# Side chains at a minibinder interface

The target was the allophanate hydrolase C-terminal domain-containing protein from Pseudonocardiales, possibly just one domain of it.

Target sequence: MLTGGFAVVAAHRRGQPLHHELLALGARFRAVRVTAPEYRLLALDGDVPRGGLLRVGAGGAAIEVEVFDLPAAAPAGLVLPAPLARGRVLLDDGDPVAGIVCTTATPGARDVTEHGSWPAYLAAR

Starting minibinder: SNNVKYNGRPVTRAEGEALIRPFYLRHKRALHAEAGITDYDEEAEFQRFFDEVWEREVALAEAEARQ

In silico complex, binder last:
């Protein structure tokens, strides 16, 4: 039986521009995981490139994420611009965990799912 | 012995502290206010927290360097 975890796909991953926000909330790295094959990975415009996990079901792919242990109140400390929000991420073993999700596709978002992970996308651009 | 990197660039302990401190303090102040806690040493609490975070980040960076 696993306690809850917190999944992040892009800017909050280790080594990424916003990881310090997660560390400031008491995050401890748990594992690299992969989502159920129901997601698209979106690249969102901004000073800091942000990524979004959009659940689509059929037509989705398995996307690499990092899962962290966080204190119970820590997710409320995140400030997430739309279309990003706190939500649930379905992992490849059927385990639903909390995480940062994208609630909708926006006109400026690029679909970068083919790369499988945010680091692979960044390396390819 | 400081292999901690951020955006591919090495960061010192002081730089790591500067990145983490404002987000930590905002979060903890909100938690203390919600709980009605007013009698605490904010800087001591932060320094204990940050010592642990930094030690863990250094250990992770060292483990990665050995791979």
């Amino acid at each position: 039986m696993l306690t809850g975890g917190f999944a992040v796909v892009a800017a909050h991953r280790r080594g990424q521009p916003l990881h310090h926000e997660l560390l400031a909330l008491g995050a401890r790295f748990r594992a690299v995981r992969v989502t159920a094959p129901e997601y698209r990975l979106l690249a969102l415009d901004g000073d800091v490139p942000r990524g979004g996990l959009l659940r689509v079901g059929a037509g989705g792919a398995a996307i690499e994420v990092e899962v962290f242990d966080l204190p119970a109140a820590a997710p409320a400390g995140l400030v997430l611009p739309a279309p990003l929000a706190r939500g649930r991420v379905l992992l490849d073993d059927g385990d639903p965990v909390a995480g940062i999700v994208c609630t909708t596709a926006t006109p400026g978002a690029r679909d970068v799912t083919e790369h499988g992970s945010w680091p692979a996308y960044l390396a390819a651009r | 012995s400081n292999n901690v990197k951020y955006n591919g660039r090495p960061v010192t302990r002081a730089e790591g502290e500067a990145l983490i401190r404002p987000f930590y303090l905002r979060h903890k102040r909100a938690l203390h206010a919600e709980a009605g806690i007013t009698d605490y040493d904010e800087e001591a609490e932060f320094q204990r927290f940050f010592d642990e975070v930094w030690e863990r980040e250094v250990a992770l960076a060292e483990a990665e360097a050995r791979q």

Every structure and every effect on binding described here was predicted by computer rather than measured.

## The first helix and its neighbours

The first mutant, F23I, was predicted to bind more tightly than the starting design. In the binder's first helix, Phe23 had rested against the target's His20 and Glu21. Ile23 kept Glu21, gave up His20 and reached Ala24 and Leu25, further along the same target helix. A compact, branched hydrocarbon probably fitted this nonpolar patch better than a flat ring. The mutant became the best design so far.

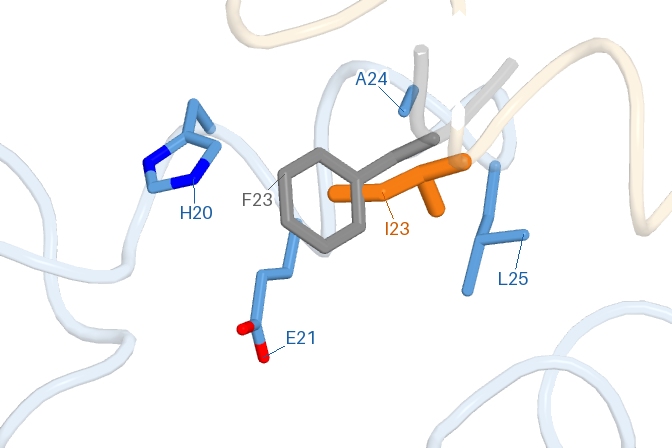
The F23I swap, with the old side chain in gray, the new one in orange, and the target's His20, Glu21, Ala24 and Leu25 in blue. Dashes in these pictures mark polar contacts in a single prediction; the discussion ignores those that don't recur across predictions.

I23R was predicted to be very damaging. Where Ile23 had touched the target's Glu21, Ala24 and Leu25, the arginine mutant could not be placed reliably at all. Pairing with Glu21 might have seemed attractive, but putting a long, charged side chain over alanine and leucine likely cost more. Ile23 stayed.

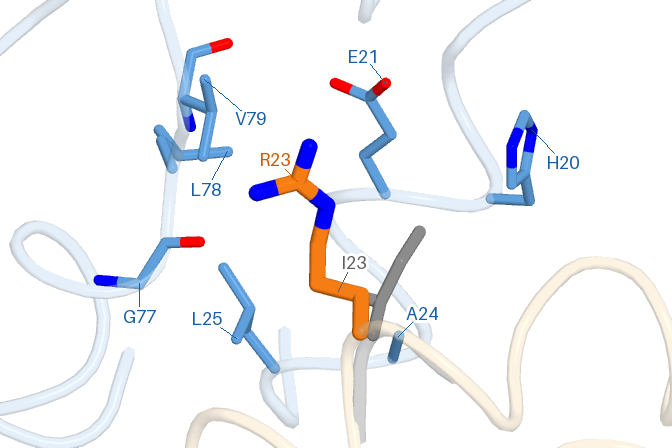
I23R laid onto the earlier pose, near the target's Glu21, Ala24, Leu25 and Gly77.

The double mutant Y24M and E57K came out far behind in the prediction. The binder's Tyr24 had only grazed the target's Ala24, while Glu57, in the binder's second helix, had leaned on the target's Leu23. No dependable complex emerged after the swaps. Lys57 may have added unwelcome positive charge where the binder's Arg56 already lay near the target's Arg28, but neither swap was tried alone.

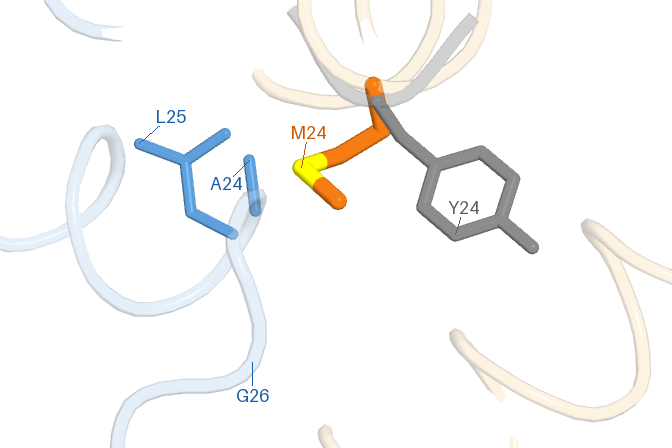
Y24M superimposed on the earlier pose, beside the target's Ala24, Leu25 and Gly26.

With H27N and L31A, the binder was predicted to bind more weakly. Its His27 had touched the target's Leu25, Ala73 and Ala74, and its Leu31 had met Ala73. The mutant settled in a different orientation, with Asn27 hydrogen-bonded to the backbone of the target's Thr103 and Ala31 making no lasting contact. The smaller side chains probably covered this nonpolar surface too poorly to hold the original arrangement.

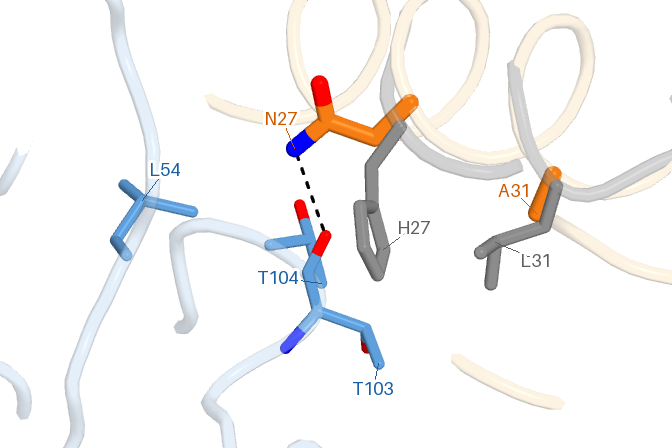
H27N and L31A, with the old binder laid onto the new pose, near the target's Leu54, Thr103 and Thr104.

I20A with F49L was expected to hurt binding badly. The binder's Ile20 and Phe49 had converged on the target's Ala24 from different helices, and Phe49 had also covered the target's Gly26. With both shortened, the binding arrangement became uncertain. Alanine and glycine protrude very little, so the binder may have needed that bulk to reach them.

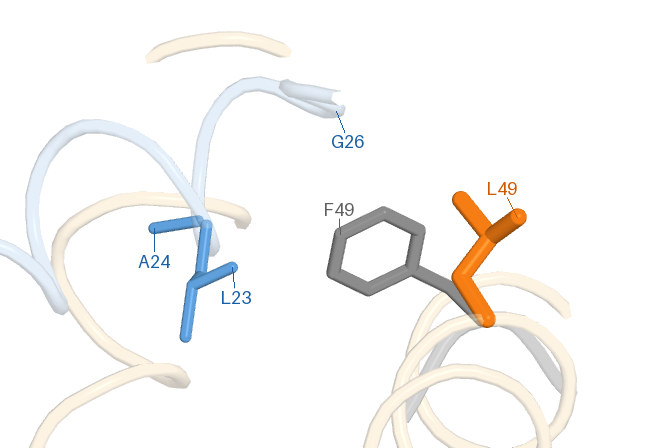
F49L set on the earlier pose, with the target's Leu23, Ala24 and Gly26.

Together, L19P and R56K were predicted to impair binding severely. The binder's Leu19 had contacted the target's His20, and its Arg56 had lain against the target's Arg28 despite their like charges. The mutant had no trustworthy placement. Proline lacks the backbone NH that a helix uses for hydrogen bonding, making it the likelier culprit, though the milder lysine swap could not be cleared.

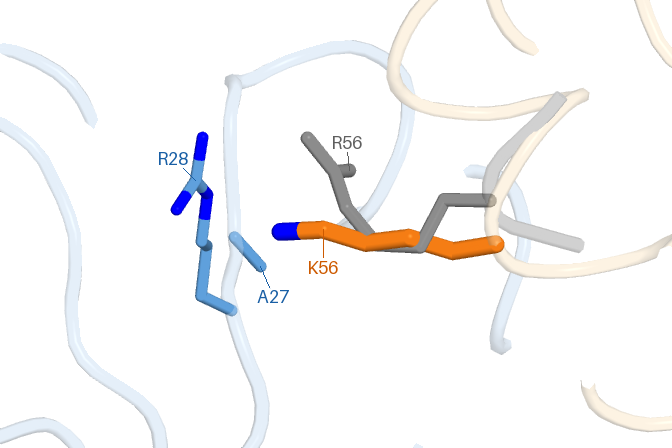
R56K overlaid on the earlier pose, next to the target's Ala27 and Arg28.

The mutant carrying Y6H and I23F was predicted to bind much more weakly. The binder's loop residue Tyr6 had touched the target's His20, and Ile23 had covered the target's Glu21, Ala24 and Leu25. No reliable contacts could be assigned to their replacements. Restoring Phe23 undid a favourable swap, and the smaller, polar His6 may have added to the loss.

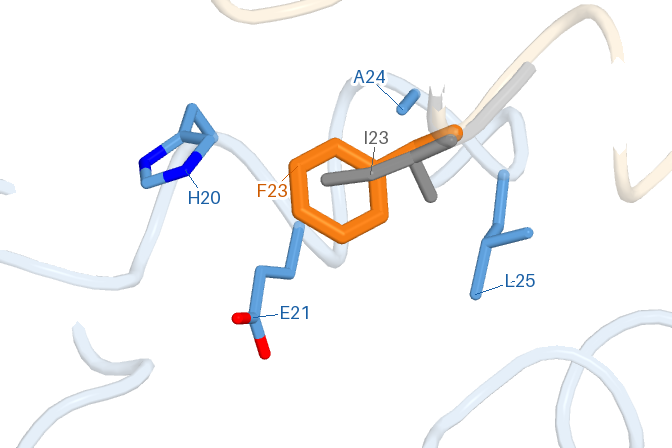
I23F laid onto the earlier pose, among the target's His20, Glu21, Ala24 and Leu25.

R26E, on its own, was predicted to be highly damaging. From the first helix, the binder's Arg26 had donated a hydrogen bond to the backbone of the target's Gly77. With glutamate there, no convincing complex was found. A carboxylate cannot donate that bond and tends to repel backbone carbonyl oxygens, which offered a plausible explanation.

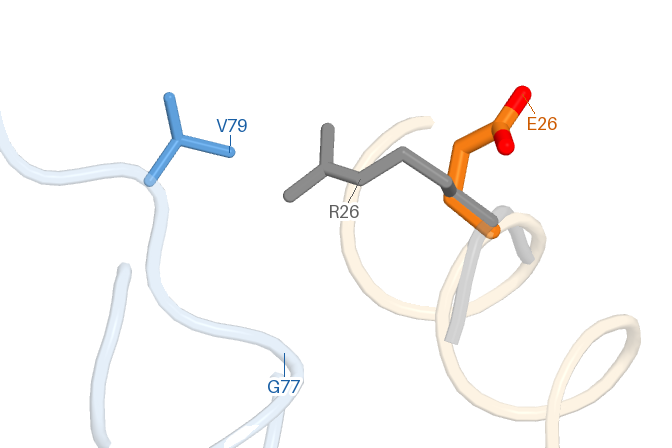
R26E placed on the earlier pose, with the target's Gly77 and Val79.

Combining I23S and R26P left the mutant far behind in the prediction. Serine removed most of the hydrocarbon that had faced the target's Glu21, Ala24 and Leu25, while proline removed the donor to the target's Gly77 and may have kinked the helix. Either could have explained why the binder's position became uncertain. The best design so far still carried only F23I.

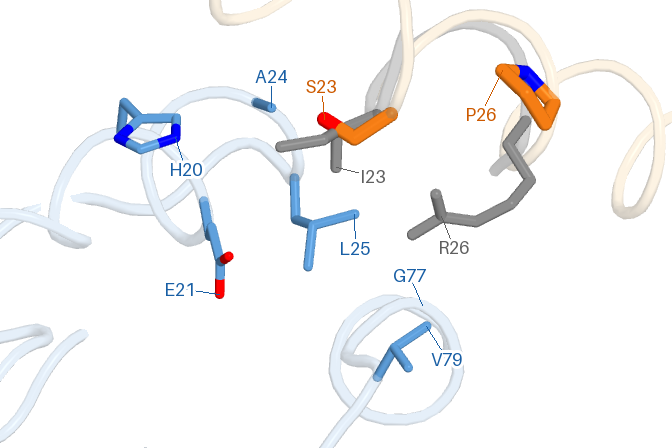
I23S and R26P on the earlier pose, near the target's Glu21, Ala24, Leu25, Gly77 and Val79.

## Around the target's Ala73, Ala74 and Gly77

Y6F with H27L was predicted to improve binding. The binder's Phe6 kept the tyrosine's contact with the target's His20 and added the target's Leu23. At binder position 27, histidine had met the target's Leu25, Ala73 and Ala74, whereas leucine lay against Ala74 and Gly77. Both swaps removed polar groups, which may have suited these largely nonpolar surfaces, though their contributions could not be separated. Both were carried forward.

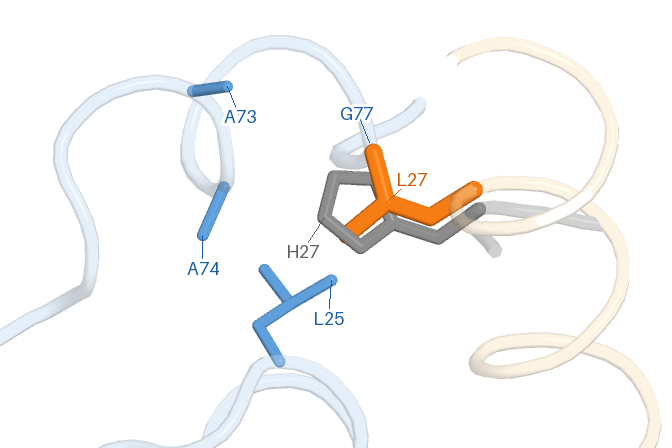
H27L beside the target's Leu25, Ala73, Ala74 and Gly77.

R26L and L31F together were expected to hurt a great deal. The hydrogen bond from the binder's Arg26 to the target's Gly77 disappeared, as did the contact between the binder's Leu31 and the target's Ala73. Neither replacement stayed in touch with the target, so the added nonpolar surface apparently went unused.

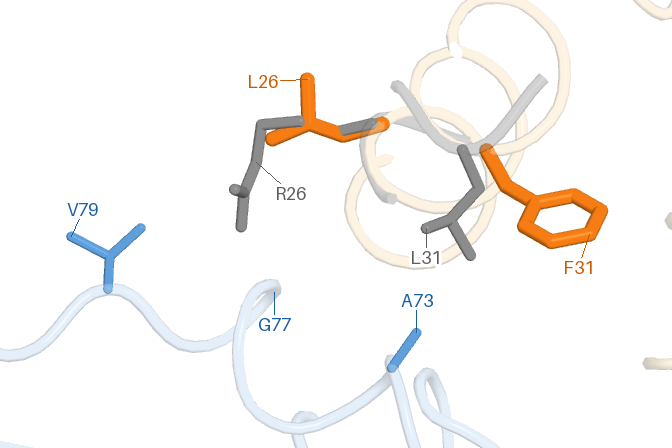
R26L and L31F, with the target's Ala73, Gly77 and Val79.

The I20D and R26F mutant was predicted to bind far more weakly. Aspartate put a charge where the binder's Ile20 had covered the target's Ala24, and phenylalanine could not reproduce the arginine's hydrogen bond to the target's Gly77. No clear binding mode remained, and either change could have been responsible.

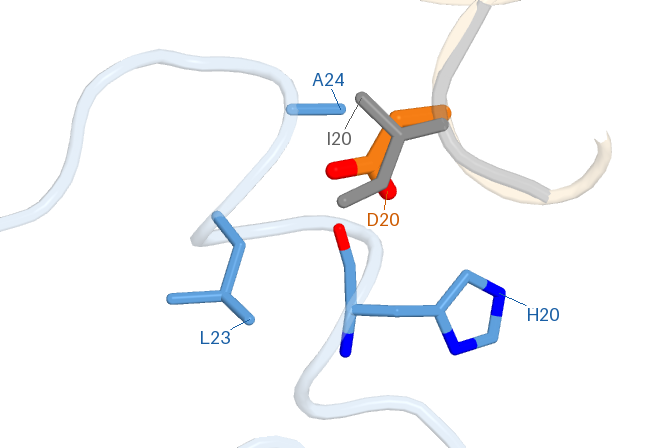
I20D overlaid on the earlier pose, near the target's His20, Leu23 and Ala24.

The single swap L31K was predicted to impair binding sharply. The binder's Leu31 had sat against the target's Ala73, which Lys31 only brushed. A new contact between the binder's Ile20 and the target's Leu23 did not compensate. A flexible, charged side chain was probably a poor partner for alanine's methyl group, and Leu31 was retained.

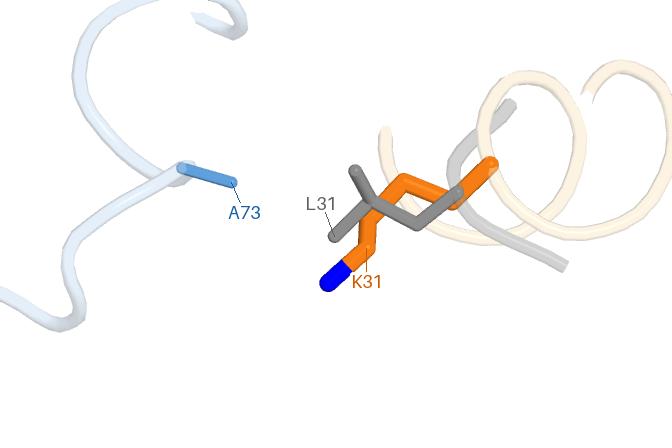
L31K next to the target's Ala73.

## Along the target from Pro17 to Arg28

V53E came out behind in the prediction. In the binder's second helix, Val53 had made only glancing contact with the target's Leu23, while Glu53 formed a salt bridge with the target's Arg28. The contacts alone did not explain the loss, although an exposed salt bridge often fails to repay the cost of drawing two charges away from water.

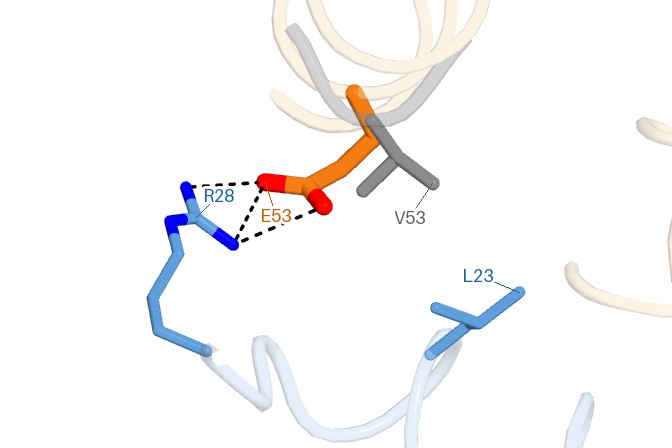
V53E with the target's Leu23 and Arg28.

I23S, now tried alone, was predicted to be very damaging. In the best design so far, Ile23 pressed against the target's Glu21 and Ala24, but Ser23 merely skimmed those two and Leu25. The binder's Ile20 and Leu27 picked up the target's Leu23 and Leu25, respectively, without rescuing the mutant. Position 23 seemed to need enough hydrocarbon to fill the space itself.

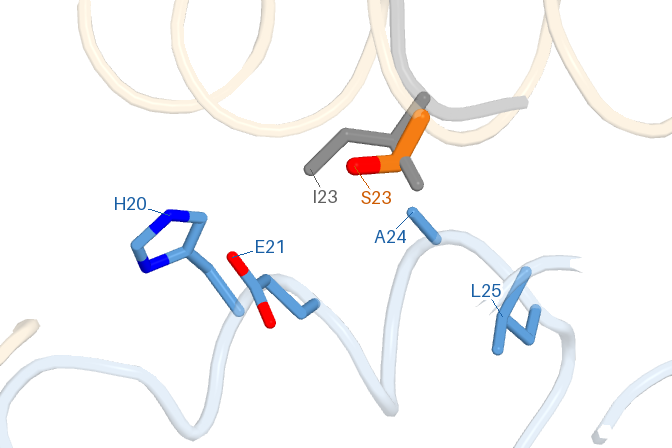
I23S among the target's His20, Glu21, Ala24 and Leu25.

Pairing I23K with E57M was expected to hurt severely. The binder's Ile23 had contacted the target's Glu21 and Ala24, and its Glu57 the target's Leu23, but the mutant could not be positioned with any certainty. Lysine probably shared arginine's difficulty in placing a charge on a nonpolar patch, though methionine's part remained unknown.

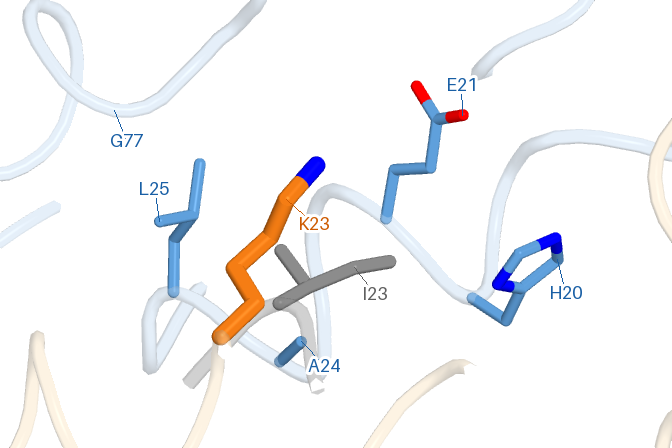
I23K near the target's His20, Glu21, Ala24, Leu25 and Gly77.

N7Y was predicted to weaken binding. The binder's loop residue Asn7 had touched the target's Pro17, and Tyr7 reached the target's His20 as well. That extra contact left the loss unexplained. Perhaps the loop preferred asparagine, which readily adopts backbone angles that most residues avoid. Asn7 was kept.

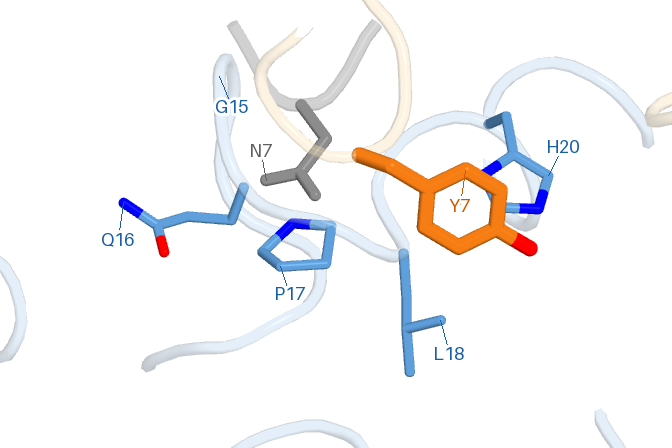
N7Y beside the target's Gly15, Gln16, Pro17, Leu18 and His20.

## Across the two target helices

I20V with L27F came out ahead in the prediction and became the best design so far. The binder's Val20 kept the isoleucine's contact with the target's Ala24. Phe27 retained the target's Ala74 and Gly77 and added Leu25 and Ala73, spanning two target helices. Elsewhere, the binder's Asn7 gained hydrogen bonds to the backbone of the target's Pro17, His19 and His20, while its Phe6 and Leu31 let go of the target's His20 and Ala73, respectively. The broad ring and a reseated loop may both have helped, but neither swap was tested separately.

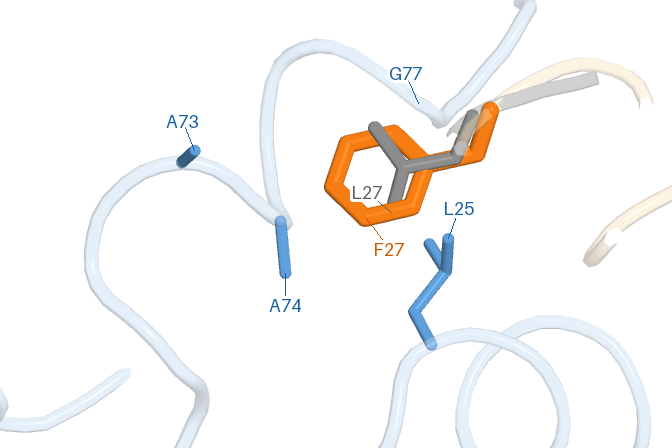
L27F with the target's Leu25, Ala73, Ala74 and Gly77.

L19F with R26Q was predicted to bind much more weakly. The binder's Phe19 touched the target's His20, as leucine had. Arg26 had by now only grazed the target's Gly77 and Val79, and Gln26 made no persistent contact. The binder's Asn7 also lost its contact with the target's Gln16 and its hydrogen bonds to Pro17 and His19. The bulkier ring may have displaced the loop, though losing arginine could also have mattered. Neither swap was kept.

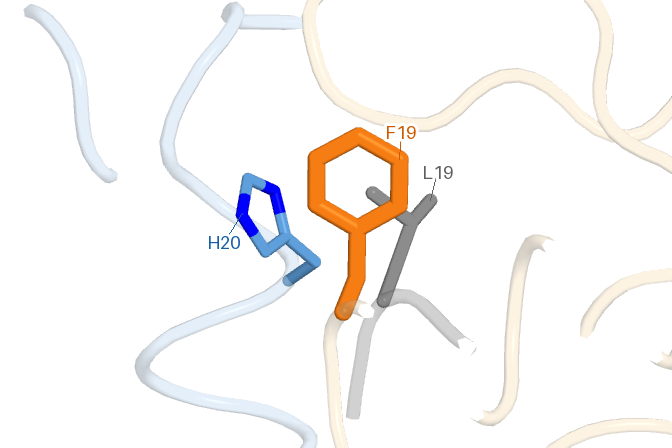
L19F against the target's His20.

## The whole interface

The best design overall carried Y6F, I20V, F23I and H27F, and was predicted to bind far more tightly than the start, with a confidently modelled interface.

Final minibinder: SNNVKFNGRPVTRAEGEALVRPIYLRFKRALHAEAGITDYDEEAEFQRFFDEVWEREVALAEAEARQ

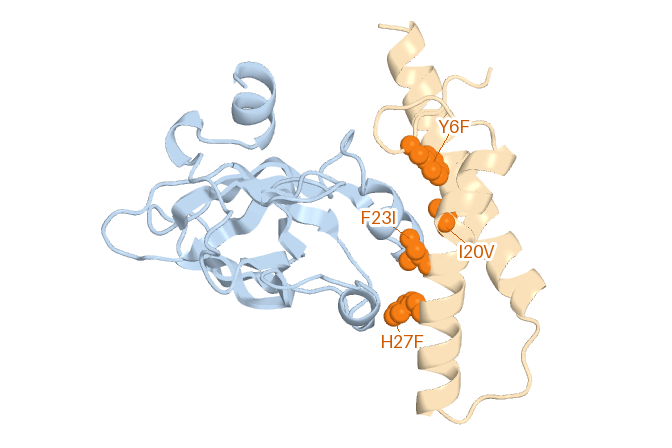
The final complex, with the target in pale blue, the binder in pale orange and the side chains that differ from the start as orange spheres.

The predictions favoured a nonpolar centre on the binder's first helix. Position 23 did best with isoleucine against the target's Glu21, Ala24 and Leu25, ahead of phenylalanine and far ahead of serine or arginine. The best design had an aromatic ring at position 27, bridging the target's Leu25 to Ala73, Ala74 and Gly77. Around these, the binder's Val20 and Phe49 covered the target's Ala24, its Leu19 met the target's His20, and its Phe6 met the target's Leu23, although all four positions were varied only in double mutants.

At the edges, the predictions favoured asparagine at binder position 7, where it could hydrogen-bond to the target's backbone. They also favoured keeping the binder's Arg26 and Leu31, since every mutant lacking either fell behind, even though neither held a firm contact in the final complex. The changes to avoid were charged or small polar side chains on the nonpolar patches, glutamate at positions 26 or 53, tyrosine at position 7 and, probably, proline within the first helix.